# Antibody mutations against a Streptococcus thoraltensis DUF4649 family protein

Target, the DUF4649 family protein or one domain of it: MLIITYLNDVKQEKEISYESYDAYRQAQMACMVGISDHFPVIKVLYKGEEIDYSGNFGNLFYALDKKI

Starting antibody Fv, numbered sequentially along each chain: VH: EVQLVESGGGLVQPGGSLRLSCAASGYSLKRKHIHWVRQAPGKGLEWVGMIFPYESFTRFNPNFKDRFTISADTSKNTAYLQMNSLRAEDTAVYYCATMSRSTRSFLYWGQGTLVTVSS VL: DIQMTQSPSSLSASVGDRVTITCKSSQSLYNKDVEINFLAWYQQKPGKAPKLLIYWASSLQSGVPSRFSGSGSGTDFTLTISSLQPEDFATYYCQQGLTLPLTFGQGTKVEIK

The two are predicted to dock like this:
Amino acid sequence: MLIITYLNDVKQEKEISYESYDAYRQAQMACMVGISDHFPVIKVLYKGEEIDYSGNFGNLFYALDKKI
Amino acid sequence: EVQLVESGGGLVQPGGSLRLSCAASGYSLKRKHIHWVRQAPGKGLEWVGMIFPYESFTRFNPNFKDRFTISADTSKNTAYLQMNSLRAEDTAVYYCATMSRSTRSFLYWGQGTLVTVSS
Amino acid sequence: DIQMTQSPSSLSASVGDRVTITCKSSQSLYNKDVEINFLAWYQQKPGKAPKLLIYWASSLQSGVPSRFSGSGSGTDFTLTISSLQPEDFATYYCQQGLTLPLTFGQGTKVEIK
Repeated sequence: MLIITYLNDVKQEKEISYESYDAYRQAQMACMVGISDHFPVIKVLYKGEEIDYSGNFGNLFYALDKKI
Repeated sequence: EVQLVESGGGLVQPGGSLRLSCAASGYSLKRKHIHWVRQAPGKGLEWVGMIFPYESFTRFNPNFKDRFTISADTSKNTAYLQMNSLRAEDTAVYYCATMSRSTRSFLYWGQGTLVTVSS
Repeated sequence: DIQMTQSPSSLSASVGDRVTITCKSSQSLYNKDVEINFLAWYQQKPGKAPKLLIYWASSLQSGVPSRFSGSGSGTDFTLTISSLQPEDFATYYCQQGLTLPLTFGQGTKVEIK
């Protein structure tokens, strides 16, 4: 389970979850997301553990590729 | 300024092959989603397939999967559409375009390159 | 595959007219996880690539005149041109972005009356 908390364009906290890291990757690679790349990421939980990340939603894909 | 330029179109016989190029300038294709969309003369738009060059990840419209492949050379900032076993119904203008993950729409398009499949 | 059906297939109109084009999808284009209808509208002039007008059913692309607007949700969508200009005579396409393969409507040709 990967859970990503981000801020949308009106600064509301939103959350999106994926059943697995592979499900997240498939969505990103297939261009099937729907969340703007520039939206700030507040928190990333992977298998219940917080991953240290500071940045936007778009760059998270490349950061996780290095960590997981 | 972002530009996409297709090339490699022309006249080809049925059963033949052709490789189209989509050269980008103004940004790097490595982290972009490059799509091919075609339009037969006087007809509507048809999605052919896509590549995400960072992972060399591809997806295809099932109508083309066995005959067409998509690749990219990030050092040349260019994507390719390899078309094999061409048929008369493949006659079309072929566009490359980039798709935004968030909008899932095509903002940047090339000018298109014409492929004519005729005896 | 999601089928996209536009109506009408063509129309004739005069400069200054209000023009309405509809697009129906065979499945809902609403994604509840992100609360977005993945429907886009394009304008295409002869010999040119399509130009993006509207994304997310109702969001106006930067640089597109405000006389263009999009509305609708689920399976039923509308493109409206509030006051048709000479440069608006073109063919218009809707496109769904919910699932692969991406699919387009058959097009609506807007002609001078």

All structures and effects described here come from computation, and none has been measured in an experiment.

## Trial 1

Q: What is the effect of heavy-chain p.Phe52Ile/p.Ser100Leu on the starting design?

A: The pair is predicted to weaken binding greatly. In the starting design, Phe52 in CDR-H2 rests against the target's helical Met29 and Phe61, while Ser100 in CDR-H3 only grazes target Cys31. The variant cannot be placed reliably, so its contacts are unknown. Branched isoleucine may cover this hydrophobic patch less well than a flat ring, or leucine may crowd the loop. The starting design remains the working design.

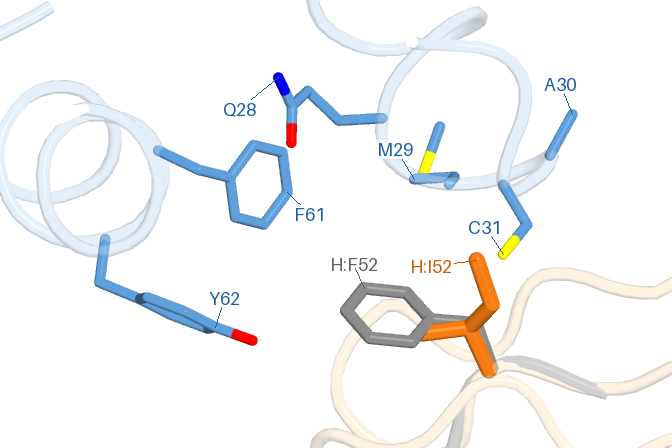
Heavy-chain p.Phe52Ile, overlaid on the earlier pose near target Met29, Phe61 and Tyr62, with the old side chain gray, the new one orange and target residues blue. Only one of the repeated predictions is pictured each time, with dashes for its possible hydrogen bonds; the text counts only contacts that most of the models share.

## Trial 2

Q: How does heavy-chain p.Phe52Leu fare alongside light-chain p.Val34Ile?

A: This combination is expected to hurt badly and is dropped. It alters both the ring against target Met29 and Phe61 and the CDR-L1 valine that meets target Ile35, and no dependable pose emerges. Both replacements are hydrophobic, which suggests that shape matters as well as hydrophobicity. Loss of the Phe52 ring is shared with trial 1, making it a suspect, though neither trial isolates it.

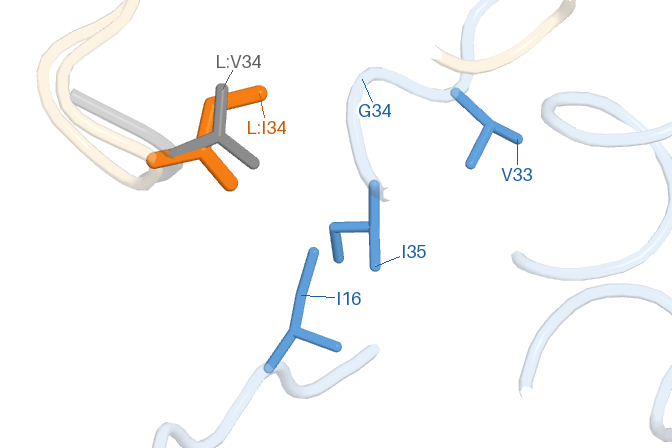
Light-chain p.Val34Ile beside target Val33, Gly34 and Ile35.

## Trial 3

Q: What follows from heavy-chain p.Ser100Asp with light-chain p.Phe38Asn?

A: The mutations are predicted to destabilize the complex, so the working design stands. Asp100 skims target Cys31 much as serine does. In CDR-L1, Phe38 lies against target Gly34, whereas Asn38 makes no lasting contact. Glycine leaves its backbone exposed for a ring to cover, so losing that cover is a plausible cost, although the new charge may also matter. Elsewhere, heavy-chain Met50 loses target Ala30 and heavy-chain Phe52 gains target Tyr62.

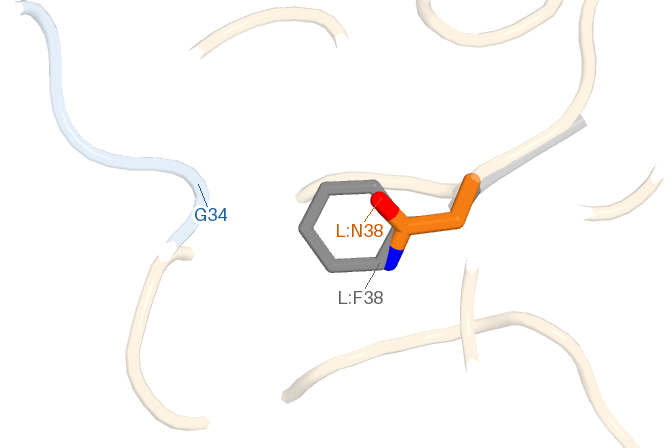
Light-chain p.Phe38Asn with target Gly34.

## Trial 4

Q: What happens when heavy-chain p.Phe57Lys accompanies light-chain p.Leu100Met?

A: Predicted binding weakens sharply, and neither mutation is kept. Phe57 in CDR-H2 covers target Met29 and Ala30, and Leu100 in CDR-L3 sits against target Met32. The variant has no trustworthy pose to compare. Putting a flexible, charged lysine on a nonpolar surface is the more drastic change chemically, but the methionine cannot be cleared.

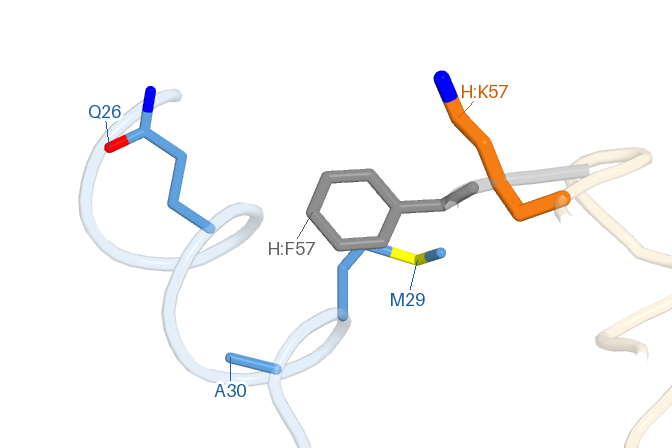
Heavy-chain p.Phe57Lys near target Gln26, Met29 and Ala30.

## Trial 5

Q: How does the complex respond to heavy-chain p.Glu55Arg with light-chain p.Leu98Phe?

A: The pair is predicted to strengthen binding and enters the working design. Glu55 in CDR-H2 forms a salt bridge with target Arg25 but lies close to the like-charged target Asp65. Arg55 reverses this arrangement, pairing with Asp65 while sitting near Arg25. Both residues lean on target Met29.

Heavy-chain Tyr54, already hydrogen-bonded to Asp65, now packs against it too, so Asp65 may be the more useful partner. In CDR-L3, Phe98 only brushes target Met32, as leucine does. The contacts point toward the arginine, but its share of the gain is not established.

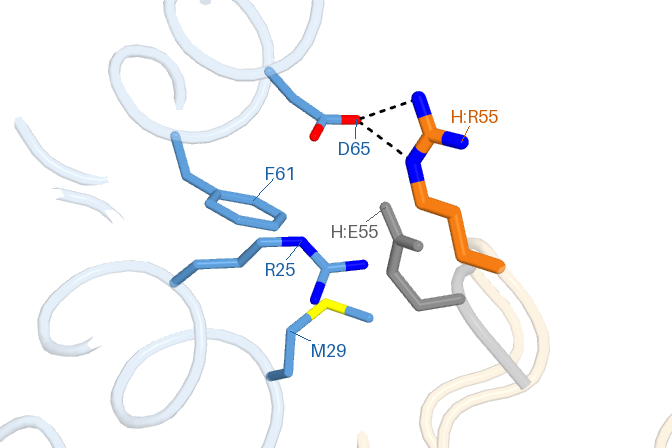
Heavy-chain p.Glu55Arg among target Arg25, Met29, Phe61 and Asp65.

## Trial 6

Q: What does heavy-chain p.Arg31Tyr/p.Met50Tyr do?

A: It is expected to hurt severely and is set aside. Arg31 in CDR-H1 lies along target Tyr62, and Met50 in CDR-H2 touches target Ala30. With both tyrosines, the antibody's position becomes uncertain. A rigid ring may not fit where methionine can bend against the target helix, though losing the arginine could also contribute.

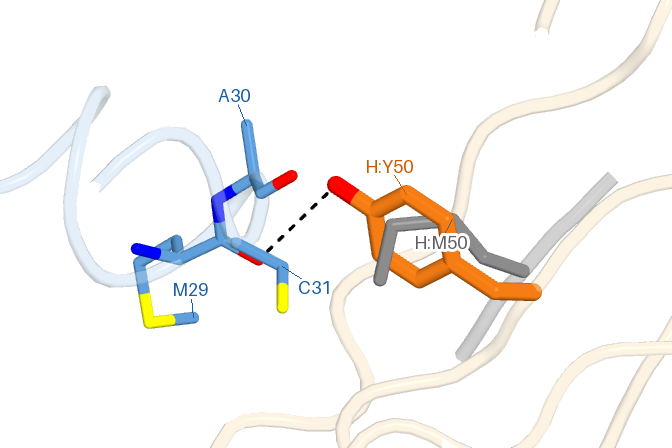
Heavy-chain p.Met50Tyr next to target Met29, Ala30 and Cys31.

## Trial 7

Q: What comes of heavy-chain p.Lys30Tyr together with light-chain p.Leu102Val?

A: These mutations are predicted to stabilize the complex, and both are carried forward. Neither position 30 in CDR-H1 nor position 102 in CDR-L3 touches the target consistently, before or after. The contacts therefore do not explain the gain. An indirect effect on loop shape is possible, from either mutation or both.

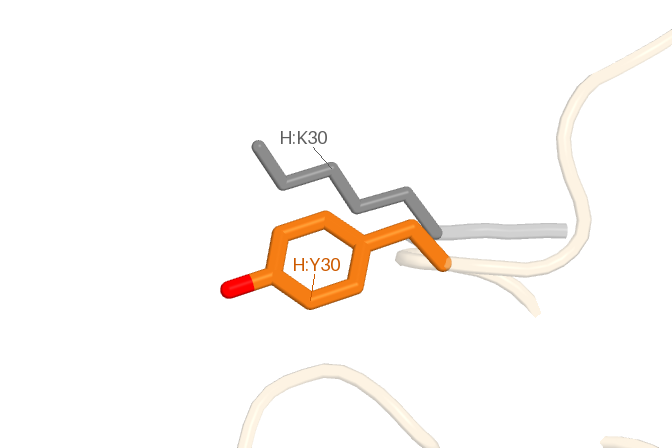
Heavy-chain p.Lys30Tyr, with no target residue near enough to draw.

## Trial 8

Q: How does heavy-chain p.Arg31Ile/p.Met99Phe compare with the working design?

A: It is predicted to destabilize the complex greatly and is not adopted. The mutations replace the arginine against target Tyr62 and the CDR-H3 methionine against target Cys31, and no reliable pose results. Both original side chains are long and flexible, and the stiffer replacements may fit poorly. Arg31 is also lost in trial 6, but each time a second mutation could be responsible.

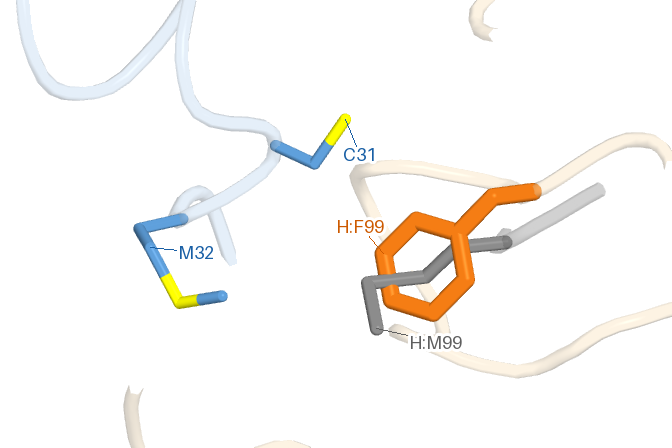
Heavy-chain p.Met99Phe by target Cys31 and Met32.

## Trial 9

Q: What is the result of heavy-chain p.Phe57Lys/p.Met99Glu?

A: A large weakening of binding is predicted, leaving the working design as it is. Phe57 and Met99 offer nonpolar surfaces to the target stretch from Met29 to Cys31, and both become charged. The variant cannot be positioned with confidence. The cost of stripping water from charged groups is a reasonable explanation, though it cannot be assigned to one site.

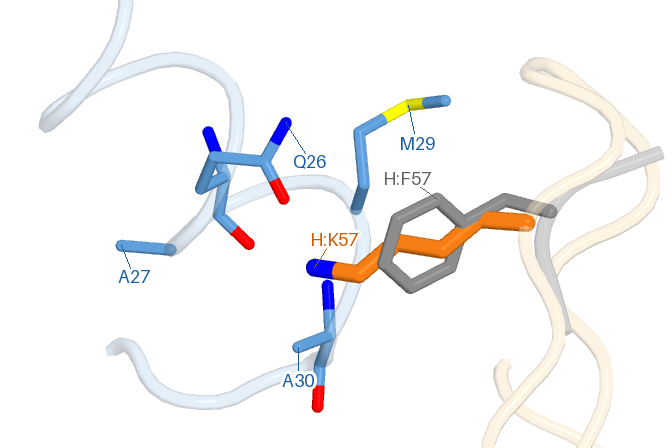
Heavy-chain p.Phe57Lys, overlaid on the earlier pose near target Gln26, Met29 and Ala30.

## Trial 10

Q: What effect does heavy-chain p.Phe57Arg/p.Arg59Ser have?

A: The pair is expected to hurt substantially and is discarded. Arg57 keeps the contact with target Met29 but gives up target Ala30. It also hydrogen-bonds to target Gln26, which Arg59 does in the working design, while the short Ser59 makes no stable contact. Heavy-chain His33 gains a hydrogen bond to the backbone of target Cys31. Apparently these polar contacts do not make up for removing the Phe57 ring and the Arg59 side chain.

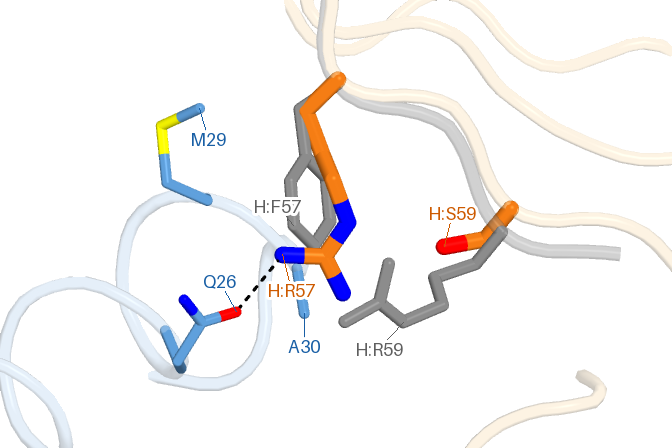
Heavy-chain p.Phe57Arg/p.Arg59Ser with target Gln26, Met29 and Ala30.

## Trial 11

Q: What does heavy-chain p.Arg101Ser do in combination with light-chain p.Ile36Val?

A: Predicted binding is essentially unchanged, and the working design is retained. Arg101 in CDR-H3 hydrogen-bonds to target Gln28 and forms a salt bridge with target Asp37. Ser101 loses these but still packs against target Cys31 and Val33, keeps the backbone-to-backbone hydrogen bond with Gly34 and adds one with Val33.

In CDR-L1, Val36 loses isoleucine's faint contact with target Gly34. Light-chain Val34 picks up Gly34 and heavy-chain Ser102 gains target Ile35, while heavy-chain Arg104 stops packing on Val33. Backbone pairing and these adjustments may offset the missing salt bridge.

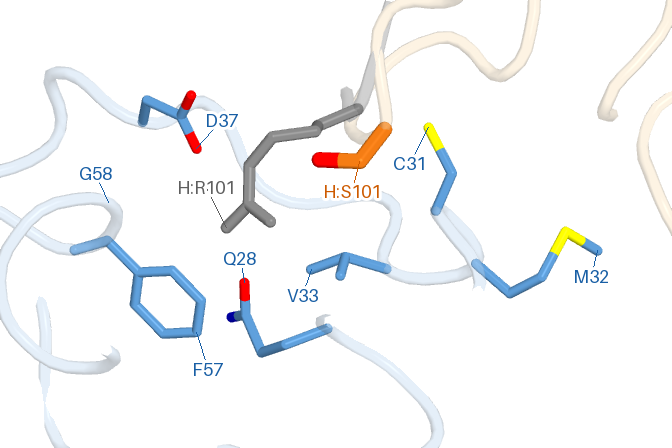
Heavy-chain p.Arg101Ser amid target Gln28, Cys31, Val33 and Asp37.

## Trial 12

Q: How does heavy-chain p.Phe52Ile/p.Phe57Tyr turn out?

A: It is predicted to weaken binding by a wide margin and is left behind. In the working design, Phe52 touches target Met29, Phe61 and Tyr62, and Phe57 covers Met29 and Ala30. The variant yields no credible pose. Every variant lacking the Phe52 ring fares much worse, which suggests that the ring matters. Tyr57 stays aromatic, but whether its hydroxyl is tolerated cannot be judged here.

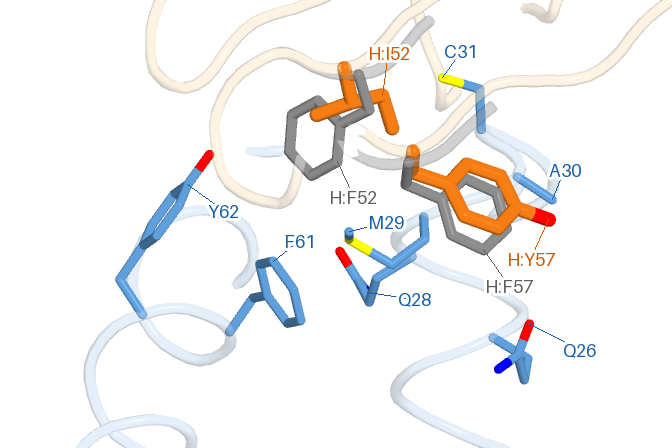
Heavy-chain p.Phe52Ile/p.Phe57Tyr around target Met29, Ala30, Phe61 and Tyr62.

## Trial 13

Q: What is the effect of light-chain p.Asn31Asp alone?

A: This mutation is expected to help and joins the working design. Neither asparagine nor aspartate at this CDR-L1 position has a persistent contact with the target. The gain belongs to this mutation, but the contacts give no reason for it. A negative charge on a similarly sized side chain might influence how the loop sits.

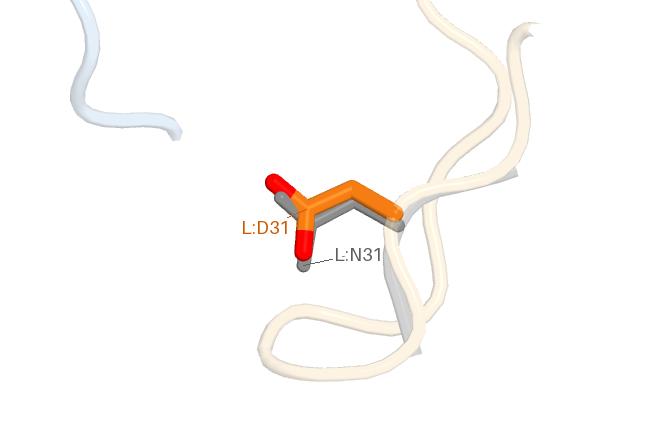
Light-chain p.Asn31Asp, with no target residue close enough to show.

## Trial 14

Q: What happens with heavy-chain p.Arg104Ser alone?

A: It is predicted to destabilize the complex markedly, so the arginine stays. Arg104 in CDR-H3 packs against target Met32 and Val33 and hydrogen-bonds to the Val33 backbone. Ser104 instead bonds to the backbone of target Cys31, without that packing.

The interface rearranges as well. Heavy-chain Arg101 and Ser102 gain backbone hydrogen bonds with target Val33 and Gly34, respectively, and light-chain Trp56 meets Gly34. However, heavy-chain Met50 and Phe57 lose target Ala30, and heavy-chain Arg59 loses target Gln26. The long arginine seems to grip the target loop in a way that also keeps CDR-H2 seated on the helix.

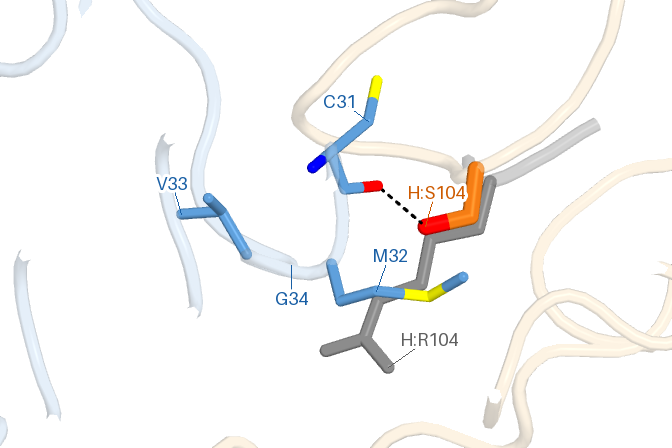
Heavy-chain p.Arg104Ser along target Cys31, Met32, Val33 and Gly34.

## Trial 15

Q: How does heavy-chain p.Met50Trp fare by itself?

A: Binding is predicted to weaken greatly, and the mutation is rejected. Met50 rests on target Ala30, whereas the tryptophan variant has no dependable pose. Here the loss can be attributed to position 50. Together with the tyrosine in trial 6, this suggests that there is too little room for a bulky ring.

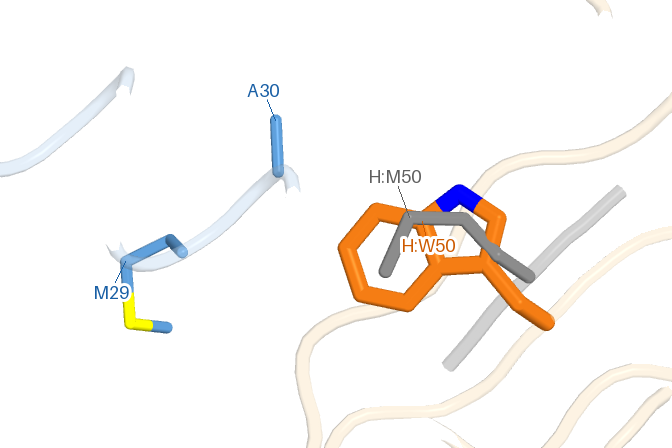
Heavy-chain p.Met50Trp beside target Met29 and Ala30.

## The resulting design

The best design overall is the one from trial 13: VH: EVQLVESGGGLVQPGGSLRLSCAASGYSLYRKHIHWVRQAPGKGLEWVGMIFPYRSFTRFNPNFKDRFTISADTSKNTAYLQMNSLRAEDTAVYYCATMSRSTRSFLYWGQGTLVTVSS VL: DIQMTQSPSSLSASVGDRVTITCKSSQSLYDKDVEINFLAWYQQKPGKAPKLLIYWASSLQSGVPSRFSGSGSGTDFTLTISSLQPEDFATYYCQQGFTLPVTFGQGTKVEIK

It carries heavy-chain p.Lys30Tyr/p.Glu55Arg and light-chain p.Asn31Asp/p.Leu98Phe/p.Leu102Val. It is predicted to bind much more strongly than the starting design, with moderate confidence in the modelled interface.

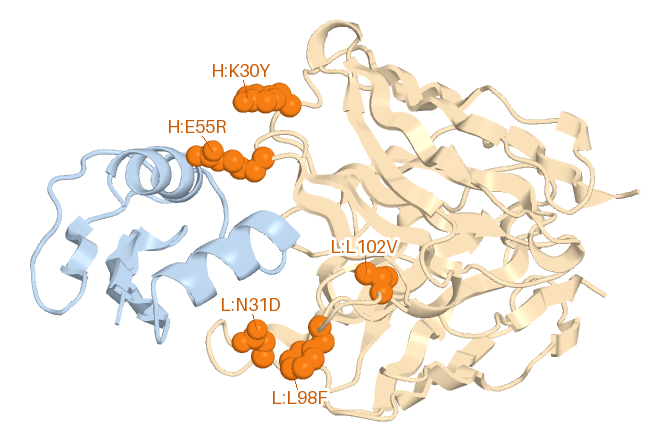
The whole final complex, with the target pale blue, the antibody pale orange and side chains that differ from the start as orange spheres.

## What this target wants from a binder

On the target's helices, the predictions favor nonpolar cover for Met29, Ala30, Phe61 and Tyr62, supplied by phenylalanines at heavy-chain 52 and 57 and a flexible methionine at heavy-chain 50. They also favor arginine at heavy-chain 55, joining Tyr54 at target Asp65, and keeping heavy-chain Arg31 against target Tyr62 and Arg59 against target Gln26. Apart from Met50, these preferences rest on paired mutations.

On the target loop from Cys31 to Asp37, the clearest preference is for heavy-chain Arg104, which combines packing with a backbone hydrogen bond. Heavy-chain Met99 and light-chain Val34, Phe38 and Leu100 supply further nonpolar contact, while the salt bridge from heavy-chain 101 appears replaceable. Positions without steady target contact can also matter, as light-chain Asp31 shows.

In the heavy chain, the predictions argue against bulky rings at 50 and serine at 104 and, less certainly, against aliphatic residues at 52, positive charges at 57, and a ring or an acid at 99.